The target is the DAGKc domain-containing protein from Sphingomonas sp., and the binder we start from is a nanobody.

Target sequence: MSKVQRVALLSNPQSAGSIAELPRIRAFCAEHPHVFHYEVEEAGQVGAAMRSIARIRPALLAINGGKTTVEAALTELARLSPVLPPVAVIADGKVDALRRLLERAA

Starting nanobody: EVQLAESGGGLVEPGGSLRLSCAASGRTLGITLVGWGRQAPGKQRELVATIVNEDMTFYVDSVKGRFTISRDNAKNTVYLQMNSLKPEDTAVYYCNANYRTRGGRWEVSWGQGTQVTVSS

This is the structural model for those sequences.
């Protein structure tokens, strides 16, 4: 059986579209137990979320959020580790983008 | 899988400028982040500048307003324009890339580094 990499997903949806998509993201994460979903409601909460994420040592940090969220996450990550883990951003907060990001190569 | 080769380092006077280049080669399913880090003597490597998803840029506070990261996708090359250089910018500069391997795994590659020395 293939080894499944832990994925951390940080969500801070700010647009009406990405907020509306959040329930589908949650359902996807519930069906994929290797995806650890951290939700925040504002940029000020990103620091605490990133400290929790760092403790699980994920193979990928996926970010569902805009530029401000990405900047906050990278800022905290740089403080926590001299070596960046792989990072990717989910386009428009869409569940299909998350699925494609986690899809294994054939 | 991805090989990175830096160039453009050198000796420069305080207040001067340098432009670093990082050429990427190798096959991937996609590169999601490129950036520059640096390591000064006796210190740990620190992040300097990144581009996420082709157009989101991030800079460490000590270089904001002085350094600019950019990329040329046709040449598969990332640049760091460094202006108003200070002695504390002296370090080995490394480029990095986050990418998905052909096997589907997520990896980070770093180059071998290019020395930047800012001195009178």
């Amino acid at each position: 059986m293939s080894k499944v990499q832990r994925v951390a997903l940080l969500s801070n949806p700010q647009s009406a579209g990405s907020i509306a998509e959040l329930p589908r993201i949650r359902a996807f994460c519930a069906e994929h137990p290797h995806v650890f979903h951290y939700e925040v409601e504002e940029a000020g909460q990103v620091g605490a979320a990133m400290r929790s994420i760092a403790r699980i040592r994920p193979a990928l940090l996926a970010i569902n959020g805009g530029k401000t969220t990405v900047e906050a996450a990278l800022t905290e990550l740089a403080r926590l580790s001299p070596v960046l883990p792989p990072v990717a951003v989910i386009a428009d907060g869409k569940v299909d983008a998350l699925r494609r990001l986690l899809e294994r190569a054939a | 899988e991805v090989q990175l080769a830096e160039s453009g380092g050198g000796l420069v006077e305080p207040g001067g400028s340098l432009r670093l280049s990082c050429a990427a080669s190798g096959r991937t399913l996609g590169i999601t982040l490129v950036g520059w880090g640096r390591q000064a003597p006796g210190k740990q490597r620190e992040l300097v500048a990144t581009i996420v998803n082709e157009d989101m840029t991030f800079y460490v506070d000590s270089v904001k307003g002085r350094f600019t990261i950019s990329r040329d996708n046709a040449k598969n090359t990332v640049y760091l324009q460094m202006n108003s250089l200070k002695p504390e910018d002296t370090a080995v500069y490394y480029c990095n890339a986050n990418y998905r391997t052909r096997g589907g795994r997520w990896e980070v590659s770093w180059g071998q580094g290019t020395q930047v020395t800012v001195s009178s």

Keep in mind that everything here, structures and binding outcomes alike, is computed; none of it has been measured at the bench.

Our first variant carries four mutations in the binder: Thr32→Ser and Leu33→Lys in CDR1, Asn53→Asp and Phe58→Tyr in CDR2. Numbering simply runs along each chain as shown. In the starting design, our first reference, Thr32 has no steady contact and Leu33 only brushes the target's Val87. Asn53 hydrogen-bonds to the backbone of target Val89 and rests against it, while Phe58 sits on Leu74 and Thr75 of a target helix. With all four changes, this is likely a much poorer binder than the reference, so the reference stays. The model gives no trustworthy arrangement, so new contacts can't be read. One plausible contributor is the charge that Lys33 brings towards nonpolar Val87, but the four changes can't be separated.

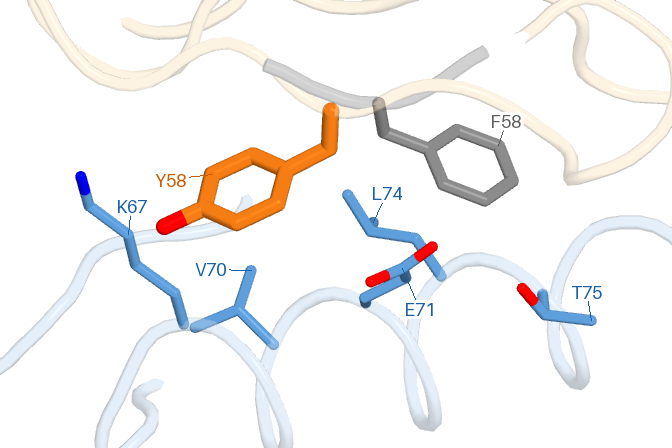
Close-up of the binder's Phe58→Tyr mutation, with the old side chain in gray, the new one in orange and target residues Lys67, Val70, Glu71, Leu74 and Thr75 in blue. Each close-up shows one of several predicted models, with close polar atoms joined by dashes; the text follows the consensus of the predictions, so the two can differ.

Next, a single mutation in CDR3: Asn98→His. The old Asn98 lies against the target's Pro86. Versus the reference, Asn98→His is predicted to bind about equally well, and it is not carried forward. His98 does reach further, touching target Leu84, Pro86 and Val87 and hydrogen-bonding to the backbone of Pro85 and Val87. Elsewhere, though, binder Asn53 loses its packing on Val89, Phe58 trades Thr75 for Glu71, and Arg105 comes near the like-charged Lys3. The likely reading is that gains and losses cancel.

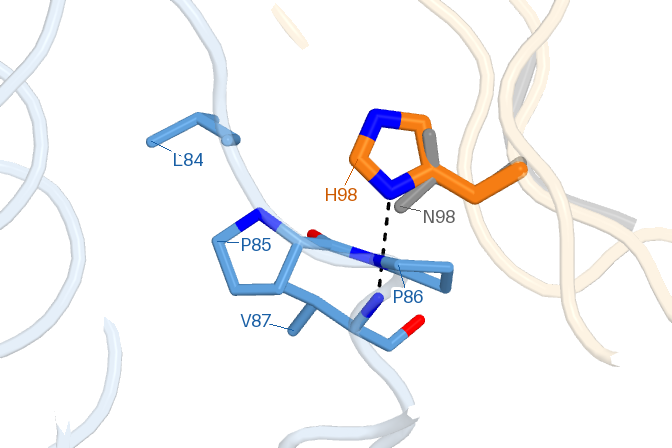
Close-up of the binder's Asn98→His mutation beside target residues Leu84, Pro85, Pro86 and Val87.

Now four together: Leu29→Phe and Thr32→Leu in CDR1, Asn53→Lys in CDR2, and Arg105→Tyr in CDR3. Leu29 and Thr32 make no steady contact in the reference. Asn53 has its hydrogen bond and packing at target Val89, and Arg105 lies on target Gln5. Binding to the target is what we examine, and the predicted result is a large loss relative to the reference, which we keep. No dependable pose emerges. Lys53 may be part of the trouble, since it puts a charge beside nonpolar Val89, but nothing here isolates it.

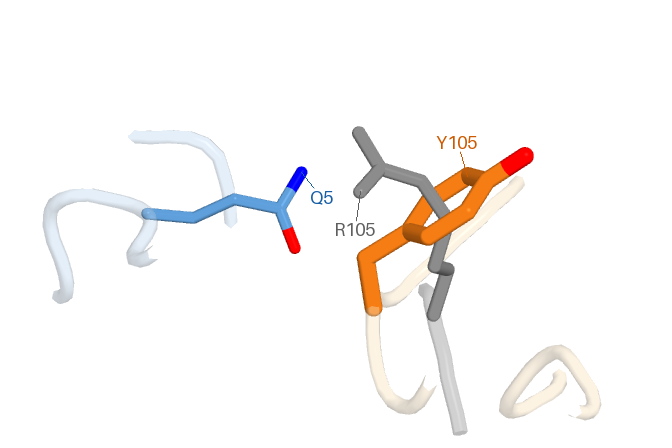
Close-up of the binder's Arg105→Tyr mutation beside target residue Gln5.

The next variant combines Val52→Ile and Glu54→Asp in CDR2 with Asn98→Phe in CDR3. In the reference, Val52 grazes target Leu74 and Val89, Glu54 touches nothing steadily, and Asn98 rests on Pro86. This variant is predicted to associate more readily than the reference, and all three mutations are carried forward. Ile52 now packs on target Leu74 and Val87, and Phe98 covers both Pro85 and Pro86; Asp54 still has no steady contact. Larger nonpolar side chains probably suit this nonpolar surface, though we can't divide the credit.

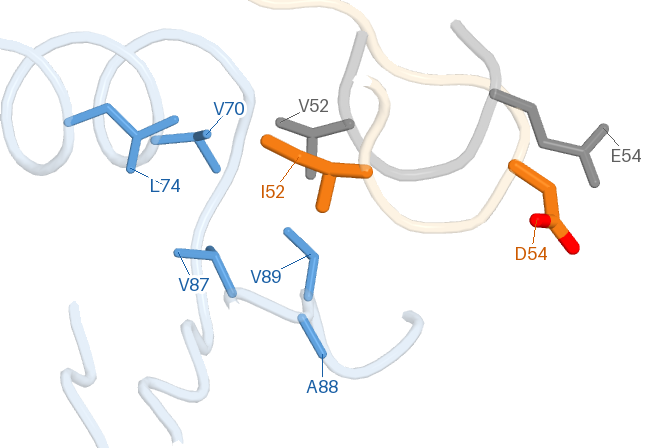
Close-up of the binder's Val52→Ile and Glu54→Asp mutations, with target residues Val70, Leu74, Val87, Ala88 and Val89.

On that new reference we place Leu33→Ile in CDR1, Phe58→Glu in CDR2, and Arg100→Ser and Gly104→Tyr in CDR3. Leu33 has no steady contact here. Phe58 packs on target Glu71, Leu74 and Thr75, Arg100 hydrogen-bonds to the backbone of Leu101, Leu102 and Glu103, and Gly104 just meets Gln5 and Arg104. Predicted binding strength for this variant seems far lower than for the reference, which stays in place. The modelled complex is too uncertain to show what replaces those contacts. Glu58 would bring a negative charge towards the target's own Glu71, a likely problem among four changes.

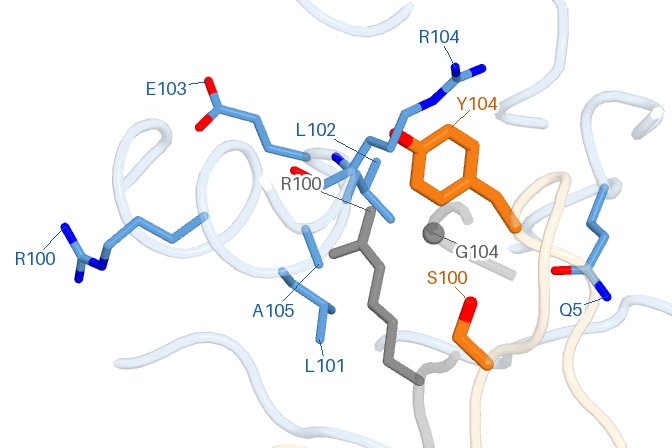
Close-up of the binder's Arg100→Ser and Gly104→Tyr mutations, laid onto the earlier design's pose, with target residues Gln5, Arg100, Leu101, Leu102, Glu103, Arg104 and Ala105.

Then comes another set of four: Val34→Ile in CDR1, Met56→Thr in CDR2, and Phe98→Ala and Gly103→Ser in CDR3. Val34 makes no steady contact, Met56 packs on target Val70, Phe98 covers Pro85 and Pro86, and Gly103 skims Arg104. This is likely a better binder than the reference, so all four are kept. Thr56 still packs on Val70, and Ala98 still on Pro86. Binder Thr32 gains a hydrogen bond to the backbone of Val87 and packs on Ala88, while the backbones of binder Leu47 and target Pro82 pair up. Against that, Leu47 leaves Ala78 and Arg105 drops a hydrogen bond to the backbone of Lys3. The new hydrogen bonds may help, but which mutation brings them is unclear.

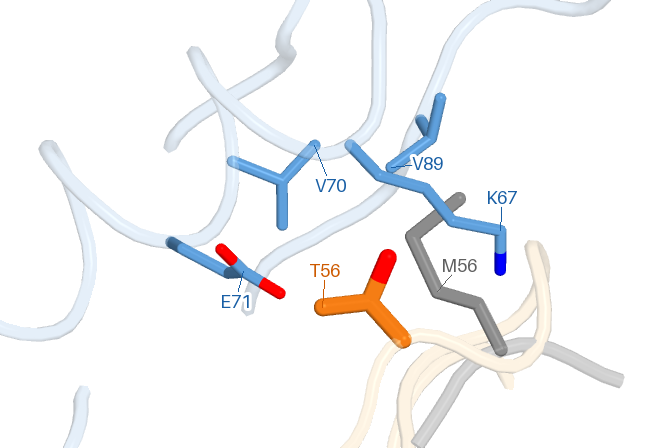
Close-up of the binder's Met56→Thr mutation, with target residues Lys67, Val70, Glu71 and Val89.

Two mutations follow: Asn53→Ile in CDR2 and Trp106→Phe in CDR3. Asn53 packs on target Ala88 and Val89 and hydrogen-bonds to the backbone of Val89. Trp106 lies across Ala59, Leu60, Pro86 and Leu101, with its own backbone hydrogen-bonded to Gln5. Versus the reference, the pair is predicted to bind much worse, and it is set aside. Ile53 has no steady contact. Phe106 keeps the backbone hydrogen bond, Leu60 and Leu101, but loses Ala59 and Pro86. A nonpolar Ile side chain can't make the hydrogen bond Asn53 made, and the smaller Phe ring covers less; either loss could matter.

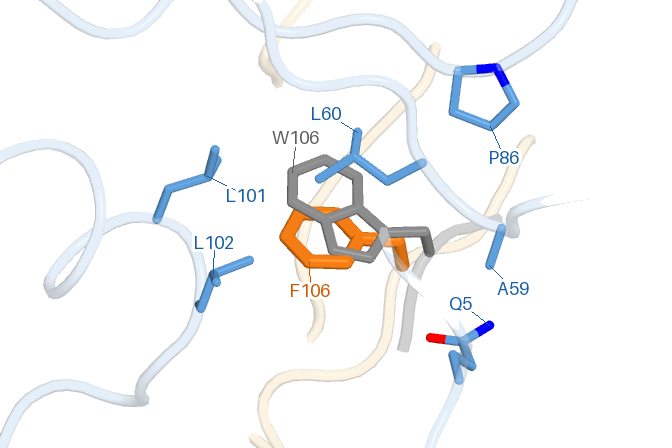
Close-up of the binder's Trp106→Phe mutation, with target residues Gln5, Ala59, Leu60, Pro86, Leu101 and Leu102.

Now Asp54→Glu and Thr56→Met in CDR2, with Ala98→Asn in CDR3. Asp54 has a backbone hydrogen bond to target Lys67 and packs on Val89, Thr56 sits on Val70, and Ala98 on Pro86. Binding is again the question, and the predicted answer is a large loss relative to the reference, which we retain. Glu54 has no steady contact. Met56 touches Val70 and adds Val89, and Asn98 stays on Pro86. Binder Leu47 loses its backbone pairing with Pro82, and Thr50 its packing on Leu84. So extra contact by Met56 doesn't rescue the variant, perhaps because its bulk disturbs the neighbours.

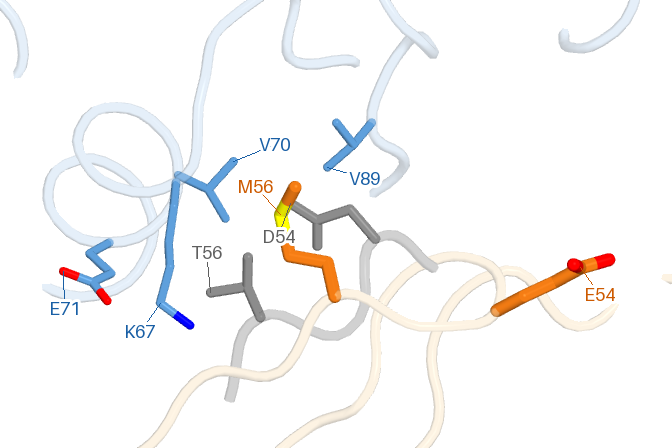
Close-up of the binder's Thr56→Met and Asp54→Glu mutations, with target residues Lys67, Val70, Glu71 and Val89.

Next we have Leu33→Glu in CDR1, and Ala98→Tyr, Thr101→Ser and Trp106→His in CDR3. Leu33 now packs on target Val87, Ala98 on Pro86, and Thr101 on nothing steady; Trp106 has the broad contact we have just described. This variant is predicted to associate far less readily than the reference, so nothing carries over. Its pose can't be trusted. A charged Glu33 facing Val87 is a likely liability, as is replacing Trp106 with a smaller, more polar ring.

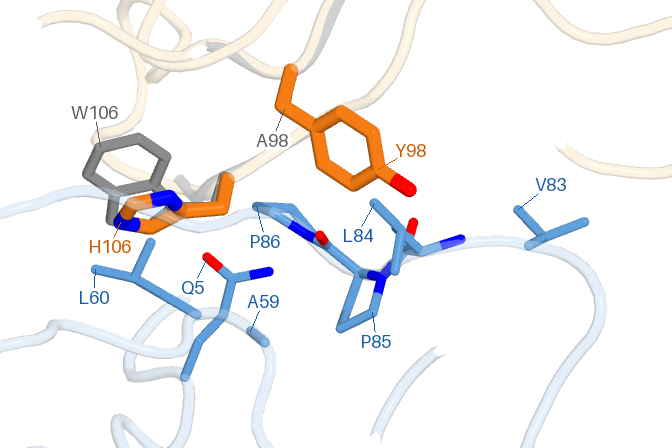
Close-up of the binder's Trp106→His and Ala98→Tyr mutations, laid onto the earlier design's pose, with target residues Gln5, Ala59, Leu60, Val83, Leu84, Pro85 and Pro86.

Two CDR3 mutations come next: Ala98→Phe, which restores an earlier side chain, and Gly104→Tyr. Ala98 packs on target Pro86, and Gly104 merely grazes Gln5. Predicted binding strength seems far lower than for the reference, which remains. No reliable contacts can be listed. Phe98 was tolerated in an earlier reference, so suspicion leans towards the bulky Tyr104, although the surroundings have changed since then.

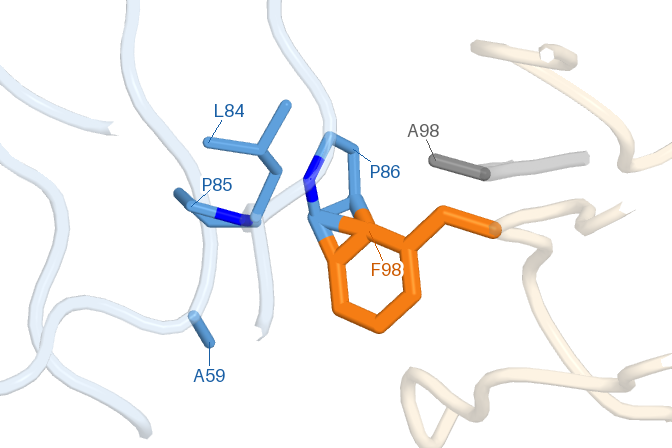
Close-up of the binder's Ala98→Phe mutation, with target residues Ala59, Leu84, Pro85 and Pro86.

Here Ile52→Val and Thr56→Met in CDR2 join Ala98→Asn in CDR3. Ile52 packs on target Leu74, Thr56 on Val70, and Ala98 on Pro86. This is likely a much poorer binder than the reference, and we leave it behind. Val52 only skims Leu74 and Val89. Met56 reaches Val70 and Val89, and Asn98 adds a hydrogen bond to the backbone of Pro85. Once more Leu47 loses its backbone pairing with Pro82 and Thr50 leaves Leu84. The smaller Val52 probably gives up useful nonpolar contact, but Met56 and Asn98 also appeared together in an earlier losing variant.

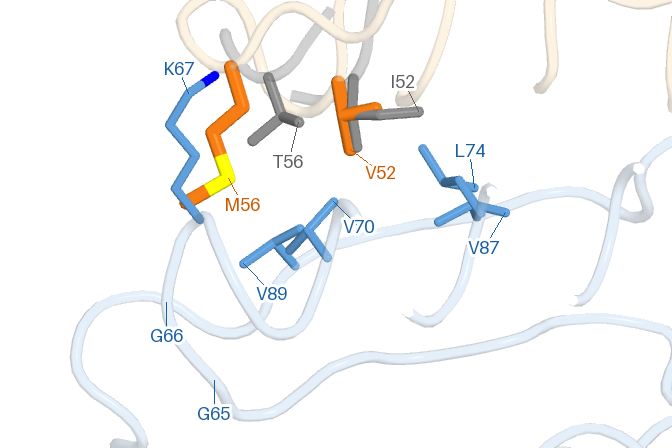
Close-up of the binder's Thr56→Met and Ile52→Val mutations, with target residues Gly65, Gly66, Lys67, Val70, Leu74, Val87 and Val89.

Consider Thr50→Asp in CDR2 with Arg102→Asp in CDR3. Thr50 packs on target Leu84, and Arg102 makes a hydrogen bond to Arg104 through its own backbone. Versus the reference, this pair is predicted to bind far worse, and the reference stands. The interface is not confidently modelled. A charged Asp50 beside nonpolar Leu84 is a reasonable suspect, without being proven the cause.

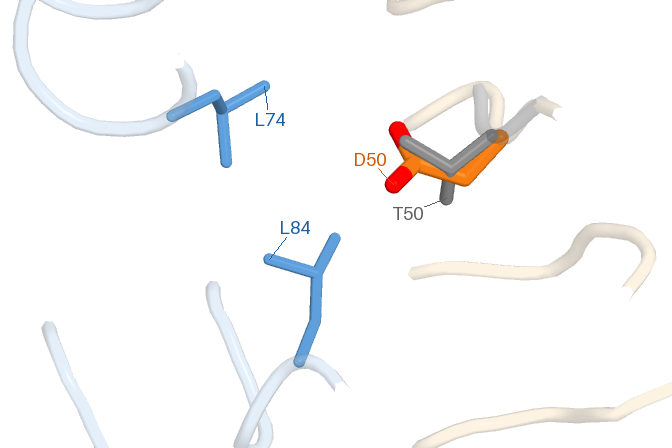
Close-up of the binder's Thr50→Asp mutation, laid onto the earlier design's pose, with target residues Leu74 and Leu84.

We turn to Thr32→Ala in CDR1, Asp54→Glu and Phe58→Ile in CDR2, and Thr101→Gly in CDR3. Thr32 hydrogen-bonds to the backbone of target Val87 and packs on Ala88. Asp54 has its backbone hydrogen bond to Lys67 and touches Val89, Phe58 packs on Leu74, Thr75 and Ala78, and Thr101 has no steady contact. We examine binding, and the prediction is a large loss relative to the reference, so we stay put. No clear interface forms in the model. Ala32 cannot make the side-chain hydrogen bond of Thr32, which may be one cost among several.

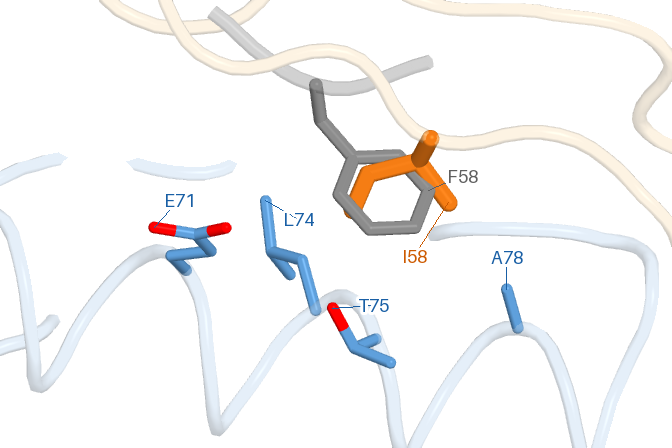
Close-up of the binder's Phe58→Ile mutation, with target residues Glu71, Leu74, Thr75 and Ala78.

The following pair is Thr57→Leu in CDR2 and Arg100→Leu in CDR3. Thr57 has no steady contact, whereas Arg100 hydrogen-bonds to the backbone of target Leu101, Leu102 and Glu103 and packs on the last two. This variant is predicted to associate more readily than the reference, and both mutations go forward. Yet Leu57 still touches nothing steadily, Leu100 packs only on Arg104, and Thr50 loses its packing on Leu84. The contacts don't explain the gain.

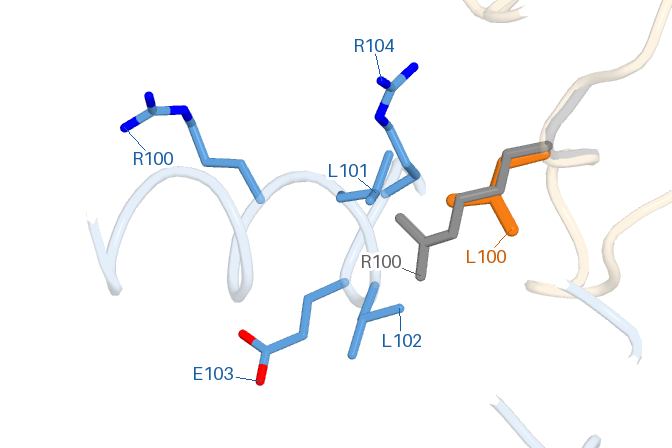
Close-up of the binder's Arg100→Leu mutation, with target residues Arg100, Leu101, Leu102, Glu103 and Arg104.

Four CDR3 mutations come next: Leu100→Gly, Thr101→Gly, Gly104→Val and Trp106→Gly. Leu100 packs on target Arg104, Thr101 has no steady contact, and Gly104 barely meets Gln5. Trp106 covers Leu60, Pro86 and Leu101 and keeps its backbone hydrogen bond to Gln5. Predicted binding strength seems far lower than for the reference, which we hold on to. The pose is unresolved. Gly106 has no side chain to replace the broad aromatic surface of Trp, and that is a likely part of the loss.

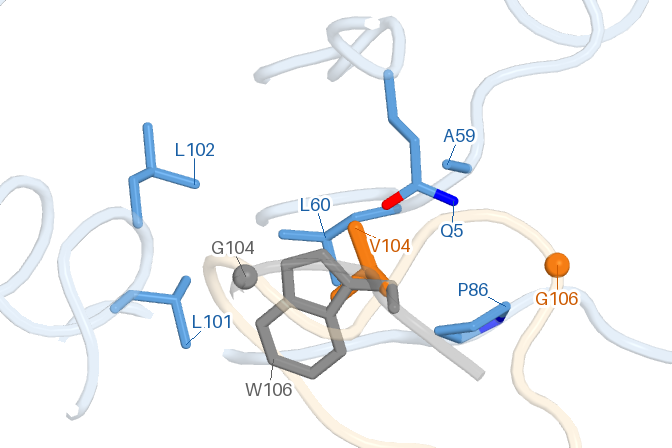
Close-up of the binder's Trp106→Gly and Gly104→Val mutations, laid onto the earlier design's pose, with target residues Gln5, Ala59, Leu60, Pro86, Leu101 and Leu102.

Now Leu33→Val in CDR1, Asn53→Leu and Phe58→Ile in CDR2, and Arg105→Gly in CDR3. Leu33 packs on target Val87, and Phe58 on Leu74, Thr75 and Ala78. Asn53 packs on Ala88 and Val89 and hydrogen-bonds to the backbone of Val89; Arg105 packs on Gln5 and hydrogen-bonds to the backbone of Lys3. This is likely a much poorer binder than the reference, so none of it is adopted. The model settles on no credible pose. Leu53 and Gly105 can't supply the side-chain hydrogen bonds of Asn and Arg, which may contribute.

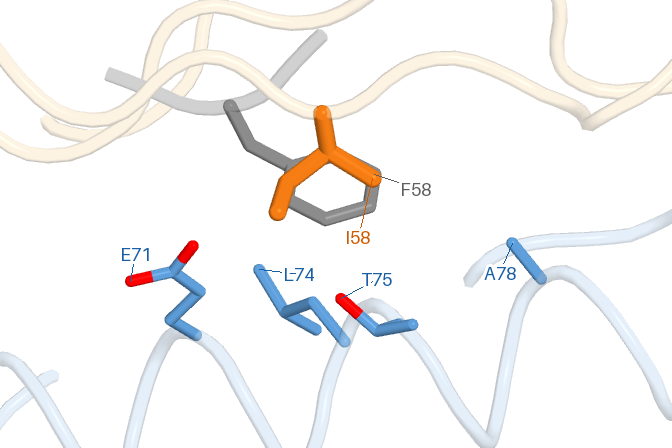
Close-up of the binder's Phe58→Ile mutation in this second combination, with target residues Glu71, Leu74, Thr75 and Ala78.

Next, one mutation in each loop: Gly30→Asp in CDR1, Thr50→Asn in CDR2 and Thr101→Ile in CDR3. Gly30 and Thr101 have no steady contact, and Thr50 only lightly meets target Leu84. Versus the reference, this variant is predicted to bind much worse, and the reference is unchanged. With no dependable pose and so little contact at stake beforehand, the contacts leave this loss unexplained.

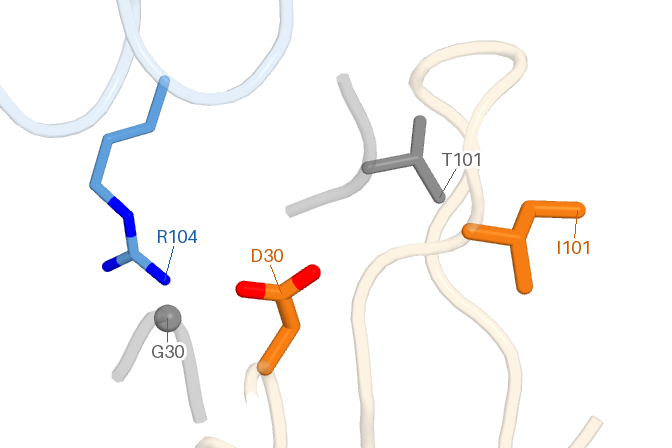
Close-up of the binder's Gly30→Asp and Thr101→Ile mutations, with target residue Arg104.

Finally, a single mutation in CDR2: Asp55→Gly. Asp55 just grazes target Lys67. Binding is examined one last time, and the predicted result is a gain over the reference, so Gly55 is kept. Gly55 grazes Lys67 much as before, while neighbouring Asp54 loses its backbone hydrogen bond to that same lysine. The contacts don't account for the improvement, but as the only change, Asp55→Gly earns the credit.

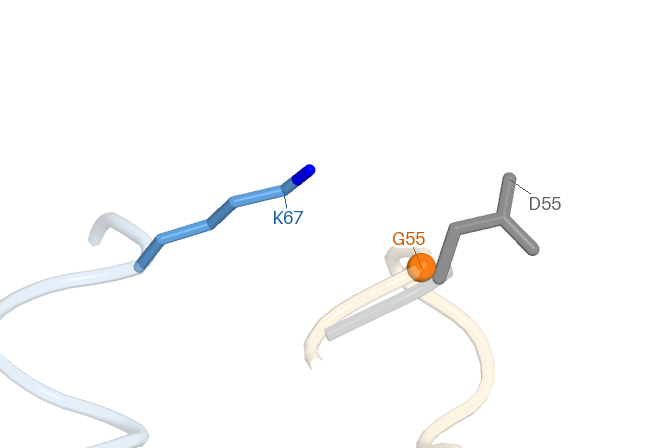
Close-up of the binder's Asp55→Gly mutation beside target residue Lys67.

That last variant is the best design overall, predicted to bind far better than the starting nanobody, with a confidently modelled interface.

Final nanobody: EVQLAESGGGLVEPGGSLRLSCAASGRTLGITLIGWGRQAPGKQRELVATIINDGTLFYVDSVKGRFTISRDNAKNTVYLQMNSLKPEDTAVYYCNAAYLTRSGRWEVSWGQGTQVTVSS

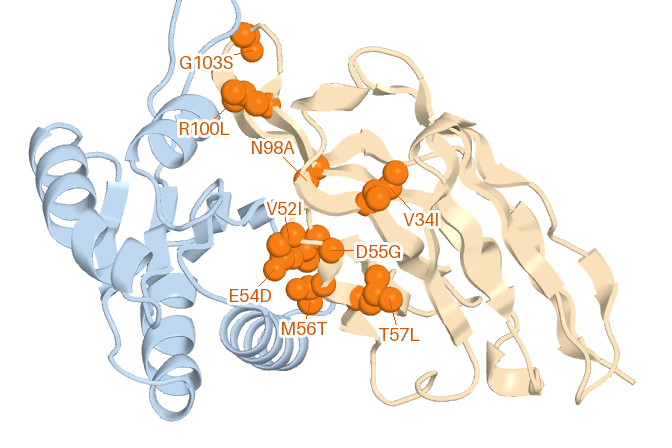
The whole final complex, with the target in pale blue, the binder in pale orange and the side chains that differ from the start as orange spheres.

So what does this target want from a binder? The predictions favor nonpolar side chains over its nonpolar surface: Leu33 by target Val87, Ile52 by Leu74 and Val87, Phe58 on Leu74, Thr75 and Ala78, and Trp106 across Leu60, Pro86 and Leu101. Every replacement tried for Leu33, Phe58 or Trp106 sits in a losing variant, even the closely similar ones, though always with other changes. They also favor side chains that hydrogen-bond to the target's backbone at the strand edge: Thr32 at Val87 and Asn53 at Val89. Thr50, against Leu84, is best left small and uncharged.

Position 98 is more forgiving. Ala is in the final design, Phe was part of an earlier gain, and His came out level, so context matters there. At position 56, Thr does the job, and both returns to Met accompany losses. Leu100 and Gly55 are favored too, for reasons the contacts don't show.

What to avoid, as far as these predictions go, is charge facing Val87 or Leu84, negative charge near Glu71, and bulk at Gly104. Most of these warnings come from combined mutations, so treat them as good first guesses, to be tested one change at a time.